# Mutating an antibody against a Gcp-like domain-containing protein

The target, a Gcp-like domain-containing protein from the Microgenomates group: MRLYIDTSDAEKVEVVLKKDSQEIDTKVAKNRYGSQVLLYLITDLLKMNTLEFRDLKEIEVNTGPGSFTGLRVGVSVANALGLALNILVNGKKQEVNLRYT

The starting antibody Fv: VH: EVQLVESGGGLVQPGGSLRLSCAASGFTVSDFKMNWVRQAPGKGLEWVGEIKSSFAGSTTHYAESVKGRFTISRDDSKNSLYLQMNSLKTEDTAVYYCARLGPIRVSYGGGRQYTVPWGQGTTVTVSS VL: DIVMTQTPLSLSVTPGQPASISCKSSQSLDGLYGVNSLNWVLQKPGQSPQRLIYEFYFRDSGVPDRFSGSGSGTDFTLKISRVEAEDVGVYYCMQRRNPPTFGQGTKLEIK

A model of the two together, with the target as the first chain:
């Protein structure tokens, strides 16, 4: 099971639960530029699908282009989850970085 | 292309049984929570029940009005969802839809997004 | 189960005029930080239902920008800024928590 995080849009935050190439479920919220909001959204998505964080095998995160403040939040949360769960972020063990236009 | 097609509706007497089918294409049905929703003539939409994805244990839940009488199942080899309806009542008369109720996809960067697919429905009439 | 109550149940509107549909839930749909699971669905005459608004704020692709959702807690509103002939049908609010539940529907007609 993979988690996709997209915080590139200034108006919304999207988290997507994936299995292989399929998007299984999605949660979207108004962008509030906070890691607590994003973590809640991820937790809610997992709960709605009877999953725990330990069921995640990889994190994917949008690194840009897009909203700088939003991207910082998304990348920071993705890197923190990758470290805490000992799983890949964008296919890498090391932290991913923001991409500016 | 994501598509859902219901079938198996018909006329049945009170106390009878009927099995509805929902054929899915364009996605793997076992990867998603699937729902049955019904609409009595001239009335609104009513959720009937769900079957969770395979990774969530394929568990089922039902509305109180149908619990104990209706059973949802899935056949992965046919990519199909079923509603077995037993002990039918006149109140069960409705058009029955199968549906994914969550979003299919939302992406940044423009382009068209798919709506959550609903099937065309199949009509069940329970009458003496 | 969360009961969803819509008002009005029927609405007749002159083309070009605004319309507003209310939906009230029996429990708060707000999560932390304003996250919720409210959707708006339209069933046009003779058609299957289709989603308009998901996760409270977001229009589905292809839905005109004259449709908007607002509200919080237990009180939610769908607004149509300028009703067009293609907007006729029955509008439902729906929450997709377990179990999913629908409002009674609001029939929109053109005068």
């Amino acid at each position: 099971m993979r988690l996709y995080i997209d915080t590139s849009d200034a108006e919304k935050v999207e988290v997507v639960l994936k299995k292989d190439s399929q998007e299984i479920d999605t949660k979207v919220a108004k962008n509030r530029y906070g890691s607590q909001v994003l973590l809640y959204l991820i937790t809610d998505l997992l709960k709605m699908n009877t999953l725990e964080f330990r069921d995640l095998k990889e994190i994917e995160v949008n690194t840009g282009p897009g909203s700088f403040t939003g991207l910082r939040v998304g990348v920071s949360v993705a890197n923190a989850l990758g470290l805490a769960l000992n799983i890949l972020v964008n296919g890498k063990k090391q932290e991913v970085n923001l991409r500016y236009t | 292309e994501v598509q859902l097609v219901e079938s198996g509706g018909g006329l049945v007497q009170p106390g009878g049984s009927l099995r509805l089918s929902c054929a899915a294409s364009g996605f793997t049905v076992s990867d998603f929570k699937m729902n049955w929703v019904r609409q009595a003539p001239g009335k609104g939409l009513e959720w009937v029940g769900e079957i969770k994805s395979s990774f969530a244990g394929s568990t089922t839940h039902y509305a109180e009005s149908v619990k104990g009488r209706f059973t949802i199942s899935r056949d992965d080899s046919k990519n199909s969802l079923y509603l077995q309806m037993n002990s039918l009542k006149t109140e069960d008369t409705a058009v029955y839809y199968c549906a994914r109720l969550g979003p299919i996809r939302v992406s940044y960067g423009g382009g068209r997004q798919y709506t959550v697919p609903w099937g065309q429905g199949t009509t069940v009439t329970v009458s003496s | 189960d969360i009961v969803m109550t819509q008002t009005p149940l029927s609405l007749s509107v002159t083309p070009g005029q605004p319309a507003s549909i209310s939906c009230k839930s029996s429990q708060s749909l707000d999560g932390l930080y304003g996250v919720n699971s409210l959707n708006w669905v339209l069933q046009k005459p003779g058609q299957s239902p289709q989603r308009l608004i998901y996760e409270f704020y977001f229009r589905d692709s292809g839905v005109p920008d004259r449709f908007s959702g607002s509200g919080s807690g237990t009180d939610f509103t769908l607004k149509i800024s300028r009703v067009e002939a293609e907007d006729v049908g029955v509008y439902y609010c729906m929450q997709r928590r377990n179990p999913p539940t629908f409002g009674q529907g609001t029939k929109l007609e053109i005068k």

The site spans target strands, including the stretch from Q22 to K30, and a helical surface bearing Q36, V37, Y40, L41 and D44. Antibody residues carry H: (heavy) or L: (light) and are numbered sequentially along each chain; target residues have no prefix.

Every structure and binding outcome here is computed, not measured. Each variant is built on and compared with the parent, the best design so far, which only an improvement replaces.

## H:S107I + L:L32I

Problem: What does isoleucine do in both CDR-H3 and CDR-L1?

Solution: Predicted binding is essentially unchanged. H:I107 loses serine's faint contact with E14, and L:I32 only grazes Y40, where leucine packs. Neither contact seems critical.

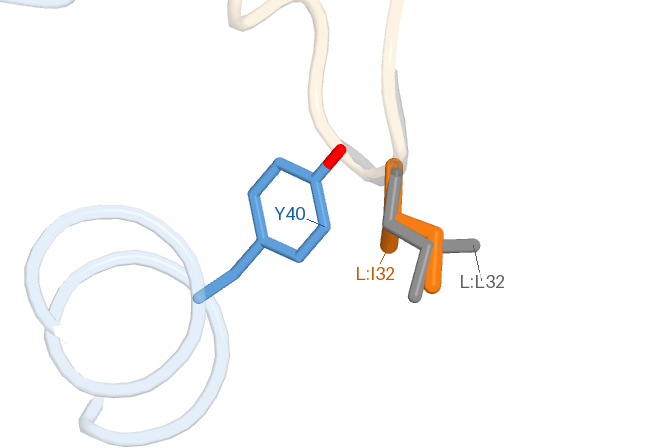
L:L32I beside Y40, with the old side chain gray, the new one orange and the target blue. Throughout, dashed lines are the polar contacts of just the one model drawn; the description keeps to bonds found in a majority of the models.

## H:T28Q + L:L32Q + L:F58W

Problem: How do glutamines in CDR-H1 and CDR-L1 fare alongside a larger CDR-L2 ring?

Solution: They leave predicted binding about the same. H:Q28 gives up a marginal Q22 contact, and L:Q32 still rests against Y40. L:W58 keeps phenylalanine's contacts with K12, V28 and K30 but misses A29.

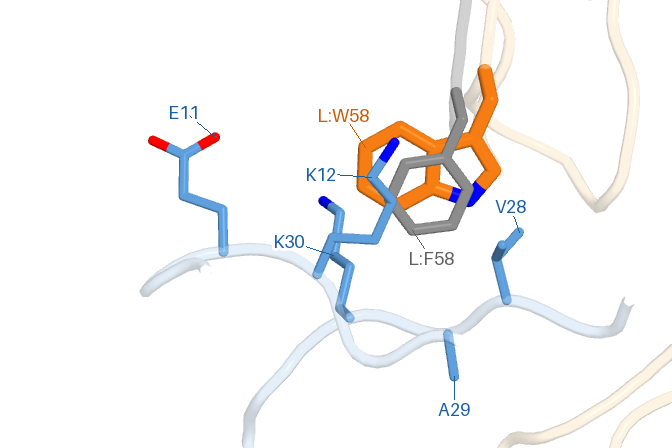
L:F58W with E11, K12, V28, A29 and K30.

## H:I104V + L:V35I

Problem: What if a branched side chain shrinks in CDR-H3 while another grows in CDR-L1?

Solution: Predicted binding holds level. H:V104 brushes T26, whereas isoleucine has no stable contact. L:I35 adds A29 to valine's partners, Y40 and L41, without evident benefit.

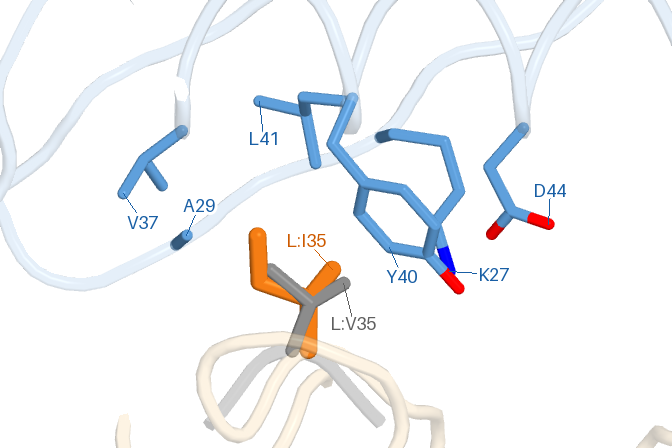
L:V35I among K27, A29, V37, Y40, L41 and D44.

## H:Y108V + L:L32P

Problem: What follows from removing a CDR-H3 ring and placing proline in CDR-L1?

Solution: There is little change in predicted binding. Neither residue at H:108 engages the target steadily, and proline's nonpolar ring takes over leucine's contact with Y40.

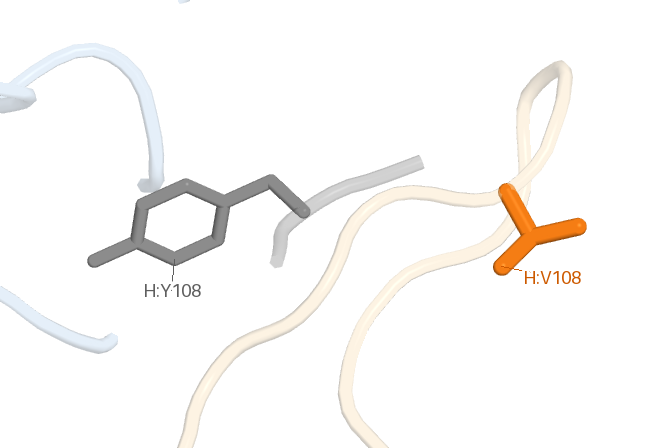
H:Y108V, with the parent overlaid on the new pose and no target residue close enough to draw.

## H:Y108Q + L:N36D + L:R97M

Problem: How does a CDR-H3 glutamine combine with more negative charge across CDR-L1 and CDR-L3?

Solution: Predicted binding is roughly unchanged. H:108 remains unengaged, and L:D36 keeps its backbone hydrogen bond to K27. L:M97 loses arginine's salt bridge with D44 but also its like-charge approach to K27, effects that may cancel. Nearby, L:Y33 trades Q36 and V37 for K47, and L:V35 leaves Y40.

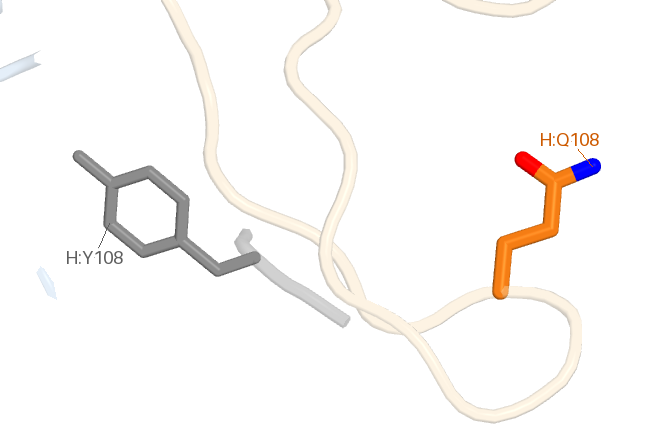
H:Y108Q, with the parent overlaid on the new pose and no target residue in range.

## H:F32Y + H:Y108E + L:L32P

Problem: What comes of a CDR-H1 hydroxyl, a CDR-H3 acid and the CDR-L1 proline?

Solution: The variant matches the parent in predicted binding. H:Y32 retains E23 and I24 and adds hydrogen bonds to Q22 and the E23 backbone. H:108 still lacks a steady partner, and L:P32 meets Y40. The contacts do not explain why the new bonds bring no gain.

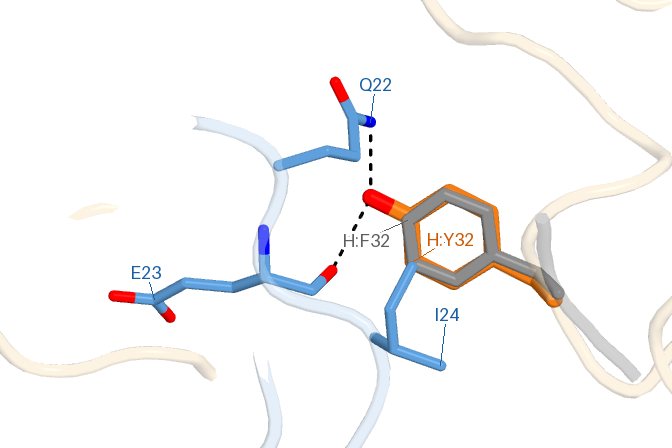
H:F32Y beside Q22, E23 and I24.

## H:T28N + H:Y108H + L:L32Y

Problem: How do asparagine in CDR-H1, histidine in CDR-H3 and tyrosine in CDR-L1 perform?

Solution: Predicted binding stays much the same. So do the contacts: H:28 skims Q22, H:108 holds nothing steadily, and L:32 lies against Y40.

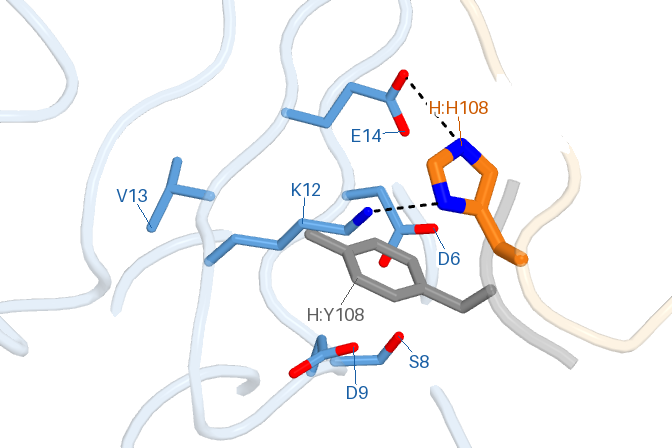
H:Y108H with D6, S8, D9, K12, V13 and E14.

## H:P103N + H:V116H

Problem: What happens when two nonpolar CDR-H3 residues turn polar?

Solution: Predicted binding is improved, and this variant becomes the parent. Proline simply packs against T26; H:N103 adds backbone hydrogen bonds to D25 and T26, plus a side-chain bond to the T26 backbone. Replacing proline supplies a backbone NH, which plausibly suits an exposed strand. L:S37 also gains a hydrogen bond to K27. H:116 has no stable contact before or after, though its contribution cannot be excluded.

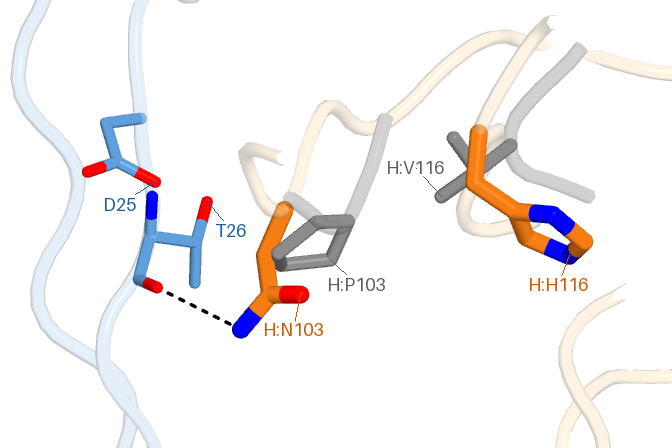
H:P103N + H:V116H, shown with D25 and T26.

## L:L32P + L:Y57I

Problem: What does the CDR-L1 proline do when paired with isoleucine in CDR-L2?

Solution: The pair leaves predicted binding effectively unchanged. L:P32 preserves the Y40 contact, while L:I57 scarcely reaches K30, against which tyrosine packs. The bond from L:S37 to K27 disappears, and H:K52 gains packing with T50.

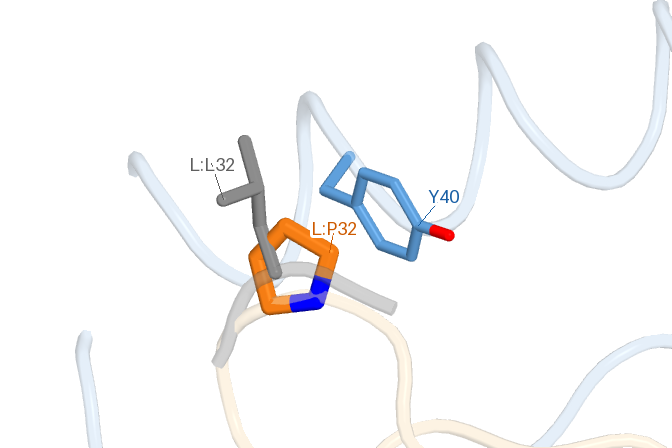
L:L32P beside Y40.

## L:Y33H + L:E55R

Problem: What results from a smaller CDR-L1 ring and a charge reversal in CDR-L2?

Solution: Predicted binding is greatly reduced, and no reliable pose emerges. In the parent, L:Y33 hydrogen-bonds to Q36 and covers Q36, V37 and Y40, while L:E55 forms a salt bridge with K27. Arginine would probably repel that lysine, but either mutation could contribute.

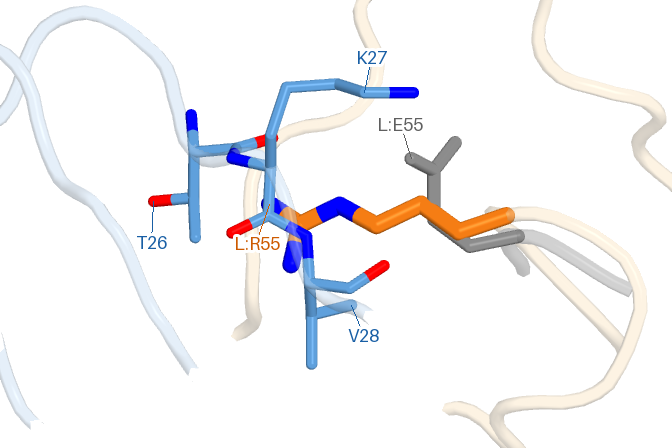
L:E55R overlaid on the parent's pose, with T26, K27 and V28.

## H:I104V

Problem: How does this CDR-H3 mutation fare alone, next to H:N103?

Solution: It improves predicted binding and is carried forward. Isoleucine packs against I24, whereas valine only brushes Q22, E23 and I24, so direct contacts do not explain the gain. L:E55 loses V28, and L:R96 no longer sits near K27, possibly easing repulsion. Valine's earlier neutral showing, with L:V35I on another parent, suggests that context matters.

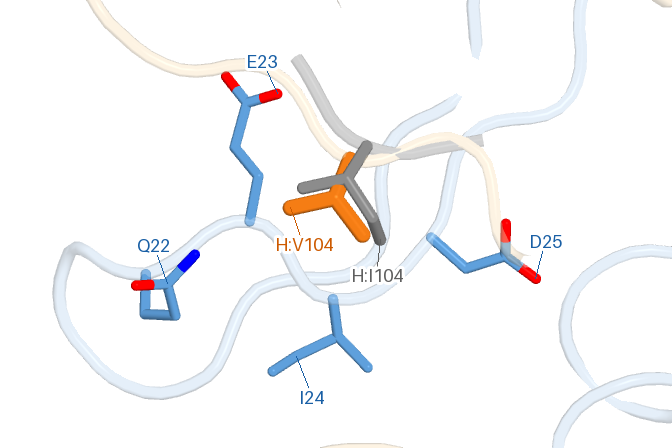
H:I104V with Q22, E23, I24 and D25.

## H:R112Y + L:L32P

Problem: What if a CDR-H3 arginine turns aromatic alongside the CDR-L1 proline?

Solution: Predicted binding hardly moves. H:Y112 retains only a trace of contact where arginine has a salt bridge with E23. L:P32 meets Y40 more fully than leucine does in this parent, which might compensate.

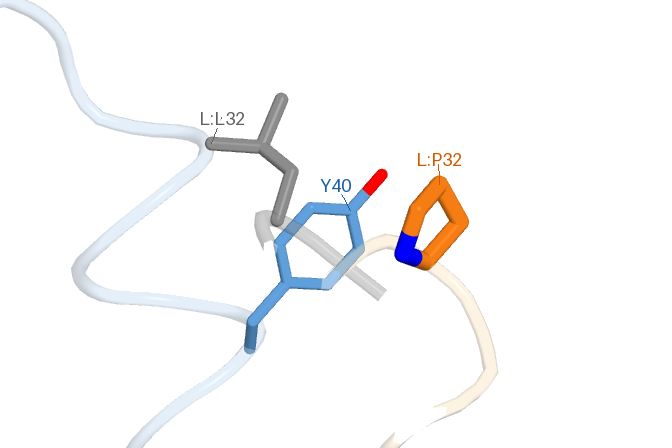
L:L32P near Y40, with the parent overlaid on the new pose.

## H:N103F + L:Y33F

Problem: What is the effect of phenylalanine in both CDR-H3 and CDR-L1?

Solution: Predicted binding is reduced. H:F103 keeps the backbone bonds to D25 and T26 but lacks asparagine's side-chain bond. L:F33 packs along Q36, V37 and Y40 and bonds to R32 through its backbone, yet loses tyrosine's hydrogen bond to Q36. Either missing polar group could be responsible.

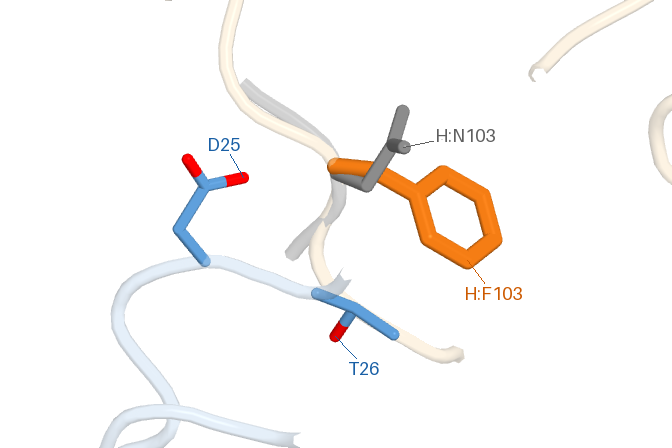
H:N103F beside D25 and T26.

## H:F32Y + L:F56Y

Problem: What do added hydroxyls in CDR-H1 and CDR-L2 do?

Solution: Together they improve predicted binding, giving a new parent. H:Y32 keeps I24, gives up Q22 packing and hydrogen-bonds to the E23 backbone. L:56, previously unengaged, now grazes K30, and framework L:Y54 regains V28. The new bond may help, but it also appears in the earlier neutral H:F32Y variant, so neither mutation earns sole credit.

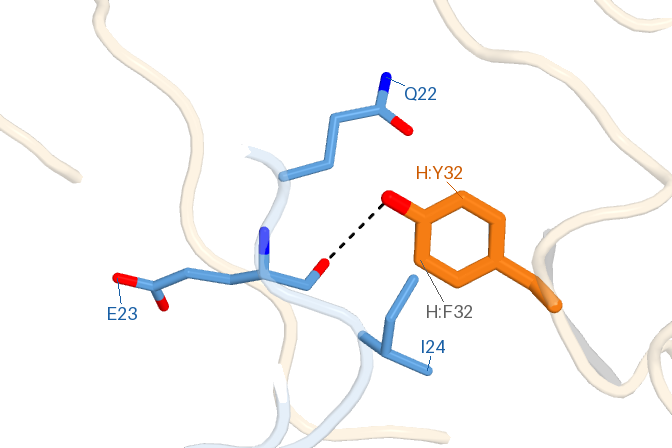
H:F32Y with Q22, E23 and I24.

## L:L32P + L:N36I

Problem: How do proline and isoleucine fare together in CDR-L1?

Solution: Predicted binding is sharply reduced. L:P32 maintains the Y40 contact, but L:I36 loses the backbone hydrogen bond to K27. L:E55 also stops packing against that lysine, and the positive L:R96 approaches it. Since L:L32P and L:N36D both appear in neutral variants, a branched hydrophobe disturbing K27's polar surroundings is the likelier cause.

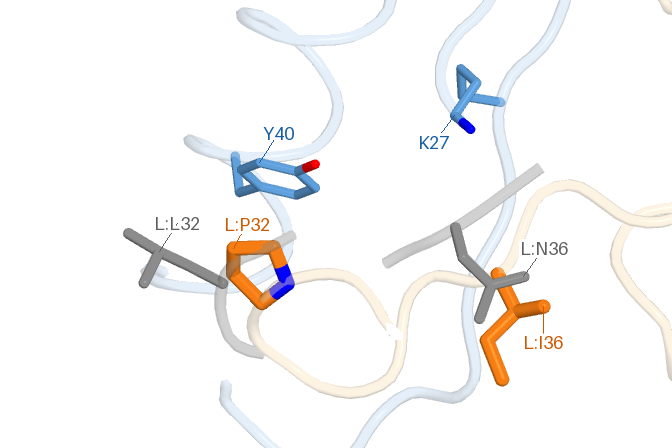
L:L32P + L:N36I, shown with K27 and Y40.

## L:V35N + L:E55L

Problem: What if a CDR-L1 position turns polar while a CDR-L2 position turns nonpolar?

Solution: A large reduction in predicted binding follows, and the complex cannot be modelled reliably. The parent's L:V35 lies against Y40 and L41, a hydrophobic patch that probably suits asparagine less. Leucine cannot reproduce the salt bridge from L:E55 to K27. Both variants lacking this glutamate fare badly, though neither isolates it.

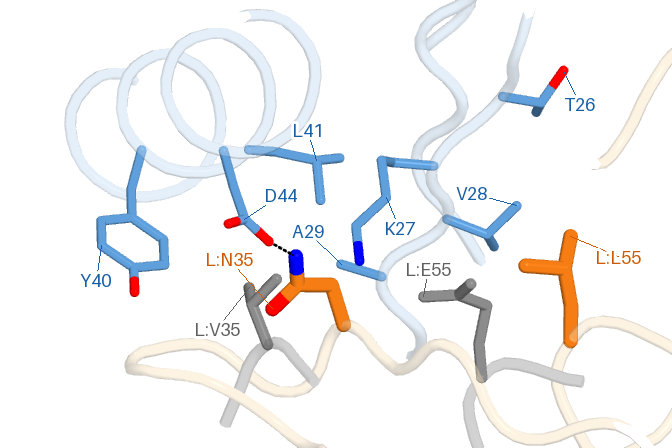
L:V35N + L:E55L overlaid on the parent's pose, with T26, K27, V28, A29, Y40, L41 and D44.

## H:S53A + H:Y114F + L:L32P

Problem: What does removing hydroxyls from CDR-H2 and CDR-H3 do alongside the CDR-L1 proline?

Solution: Predicted binding is improved, and all three mutations are kept. Their own contacts do not explain why: H:53 still has no steady partner, H:114 stays on T26 and L:32 on Y40. Nearby, H:F55 gains I24 and H:A56 gains T50, suggesting that CDR-H2 settles closer.

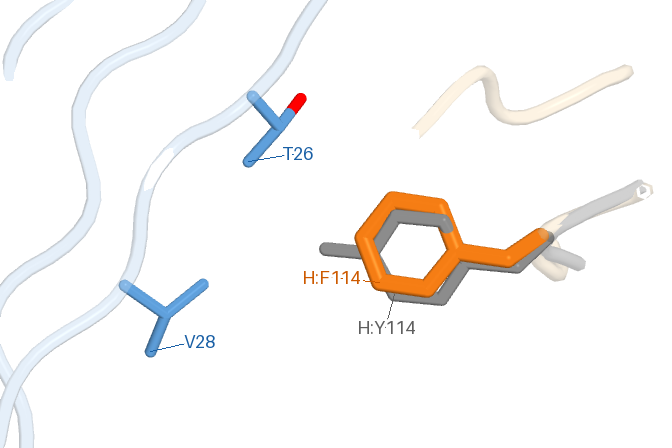
H:Y114F beside T26 and V28.

## H:R105H + L:V35W

Problem: What comes of histidine in CDR-H3 and tryptophan in CDR-L1?

Solution: The combination reduces predicted binding. H:H105 hydrogen-bonds to E23 and reaches T26 but forfeits arginine's salt bridges with E14 and E23, although H:R112 picks up E14. L:W35 adds A29 and V37, while L:N36 loses its K27 bond, L:Y33 its Q36 packing and H:F114 its T26 contact. Lost charge, crowding or both may be the cause.

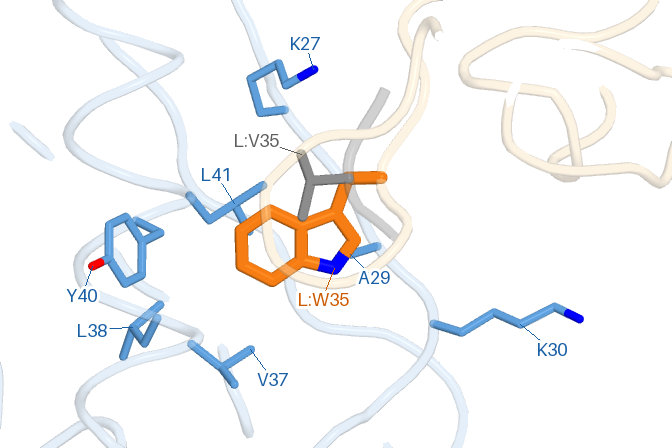
L:V35W among K27, A29, K30, V37, L38, Y40 and L41.

## The final design and what the target wants

The best design overall: VH: EVQLVESGGGLVQPGGSLRLSCAASGFTVSDYKMNWVRQAPGKGLEWVGEIKASFAGSTTHYAESVKGRFTISRDDSKNSLYLQMNSLKTEDTAVYYCARLGNVRVSYGGGRQFTHPWGQGTTVTVSS VL: DIVMTQTPLSLSVTPGQPASISCKSSQSLDGPYGVNSLNWVLQKPGQSPQRLIYEYYFRDSGVPDRFSGSGSGTDFTLKISRVEAEDVGVYYCMQRRNPPTFGQGTKLEIK

It carries H:F32Y + H:S53A + H:P103N + H:I104V + H:Y114F + H:V116H + L:L32P + L:F56Y, and its predicted binding is greatly improved over the start.

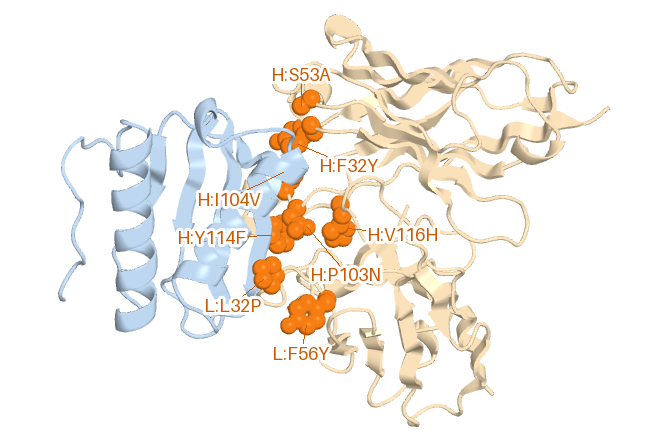
The final complex, with the target pale blue, the binder pale orange and side chains that differ from the start as orange spheres.

Along the E23 to T26 strand, the predictions favor hydrogen-bonding side chains, asparagine at H:103 and tyrosine at H:32, with compact valine at H:104 and arginine at H:105 facing E14 and E23. Around K27, they favor an acid at L:55 and a small polar or acidic residue at L:36. Against the helix, they favor tyrosine at L:33 and a modest hydrophobe at L:35. Aromatic H:F55, H:F114 and L:F58 supply further packing, while L:32 and H:108 accept varied side chains.

Although the losses all come from paired mutations, the predictions argue against removing the acid at L:55, making L:36 hydrophobic, putting a polar or very bulky residue at L:35, stripping the polar groups from H:103 and L:33, or giving up the charge at H:105.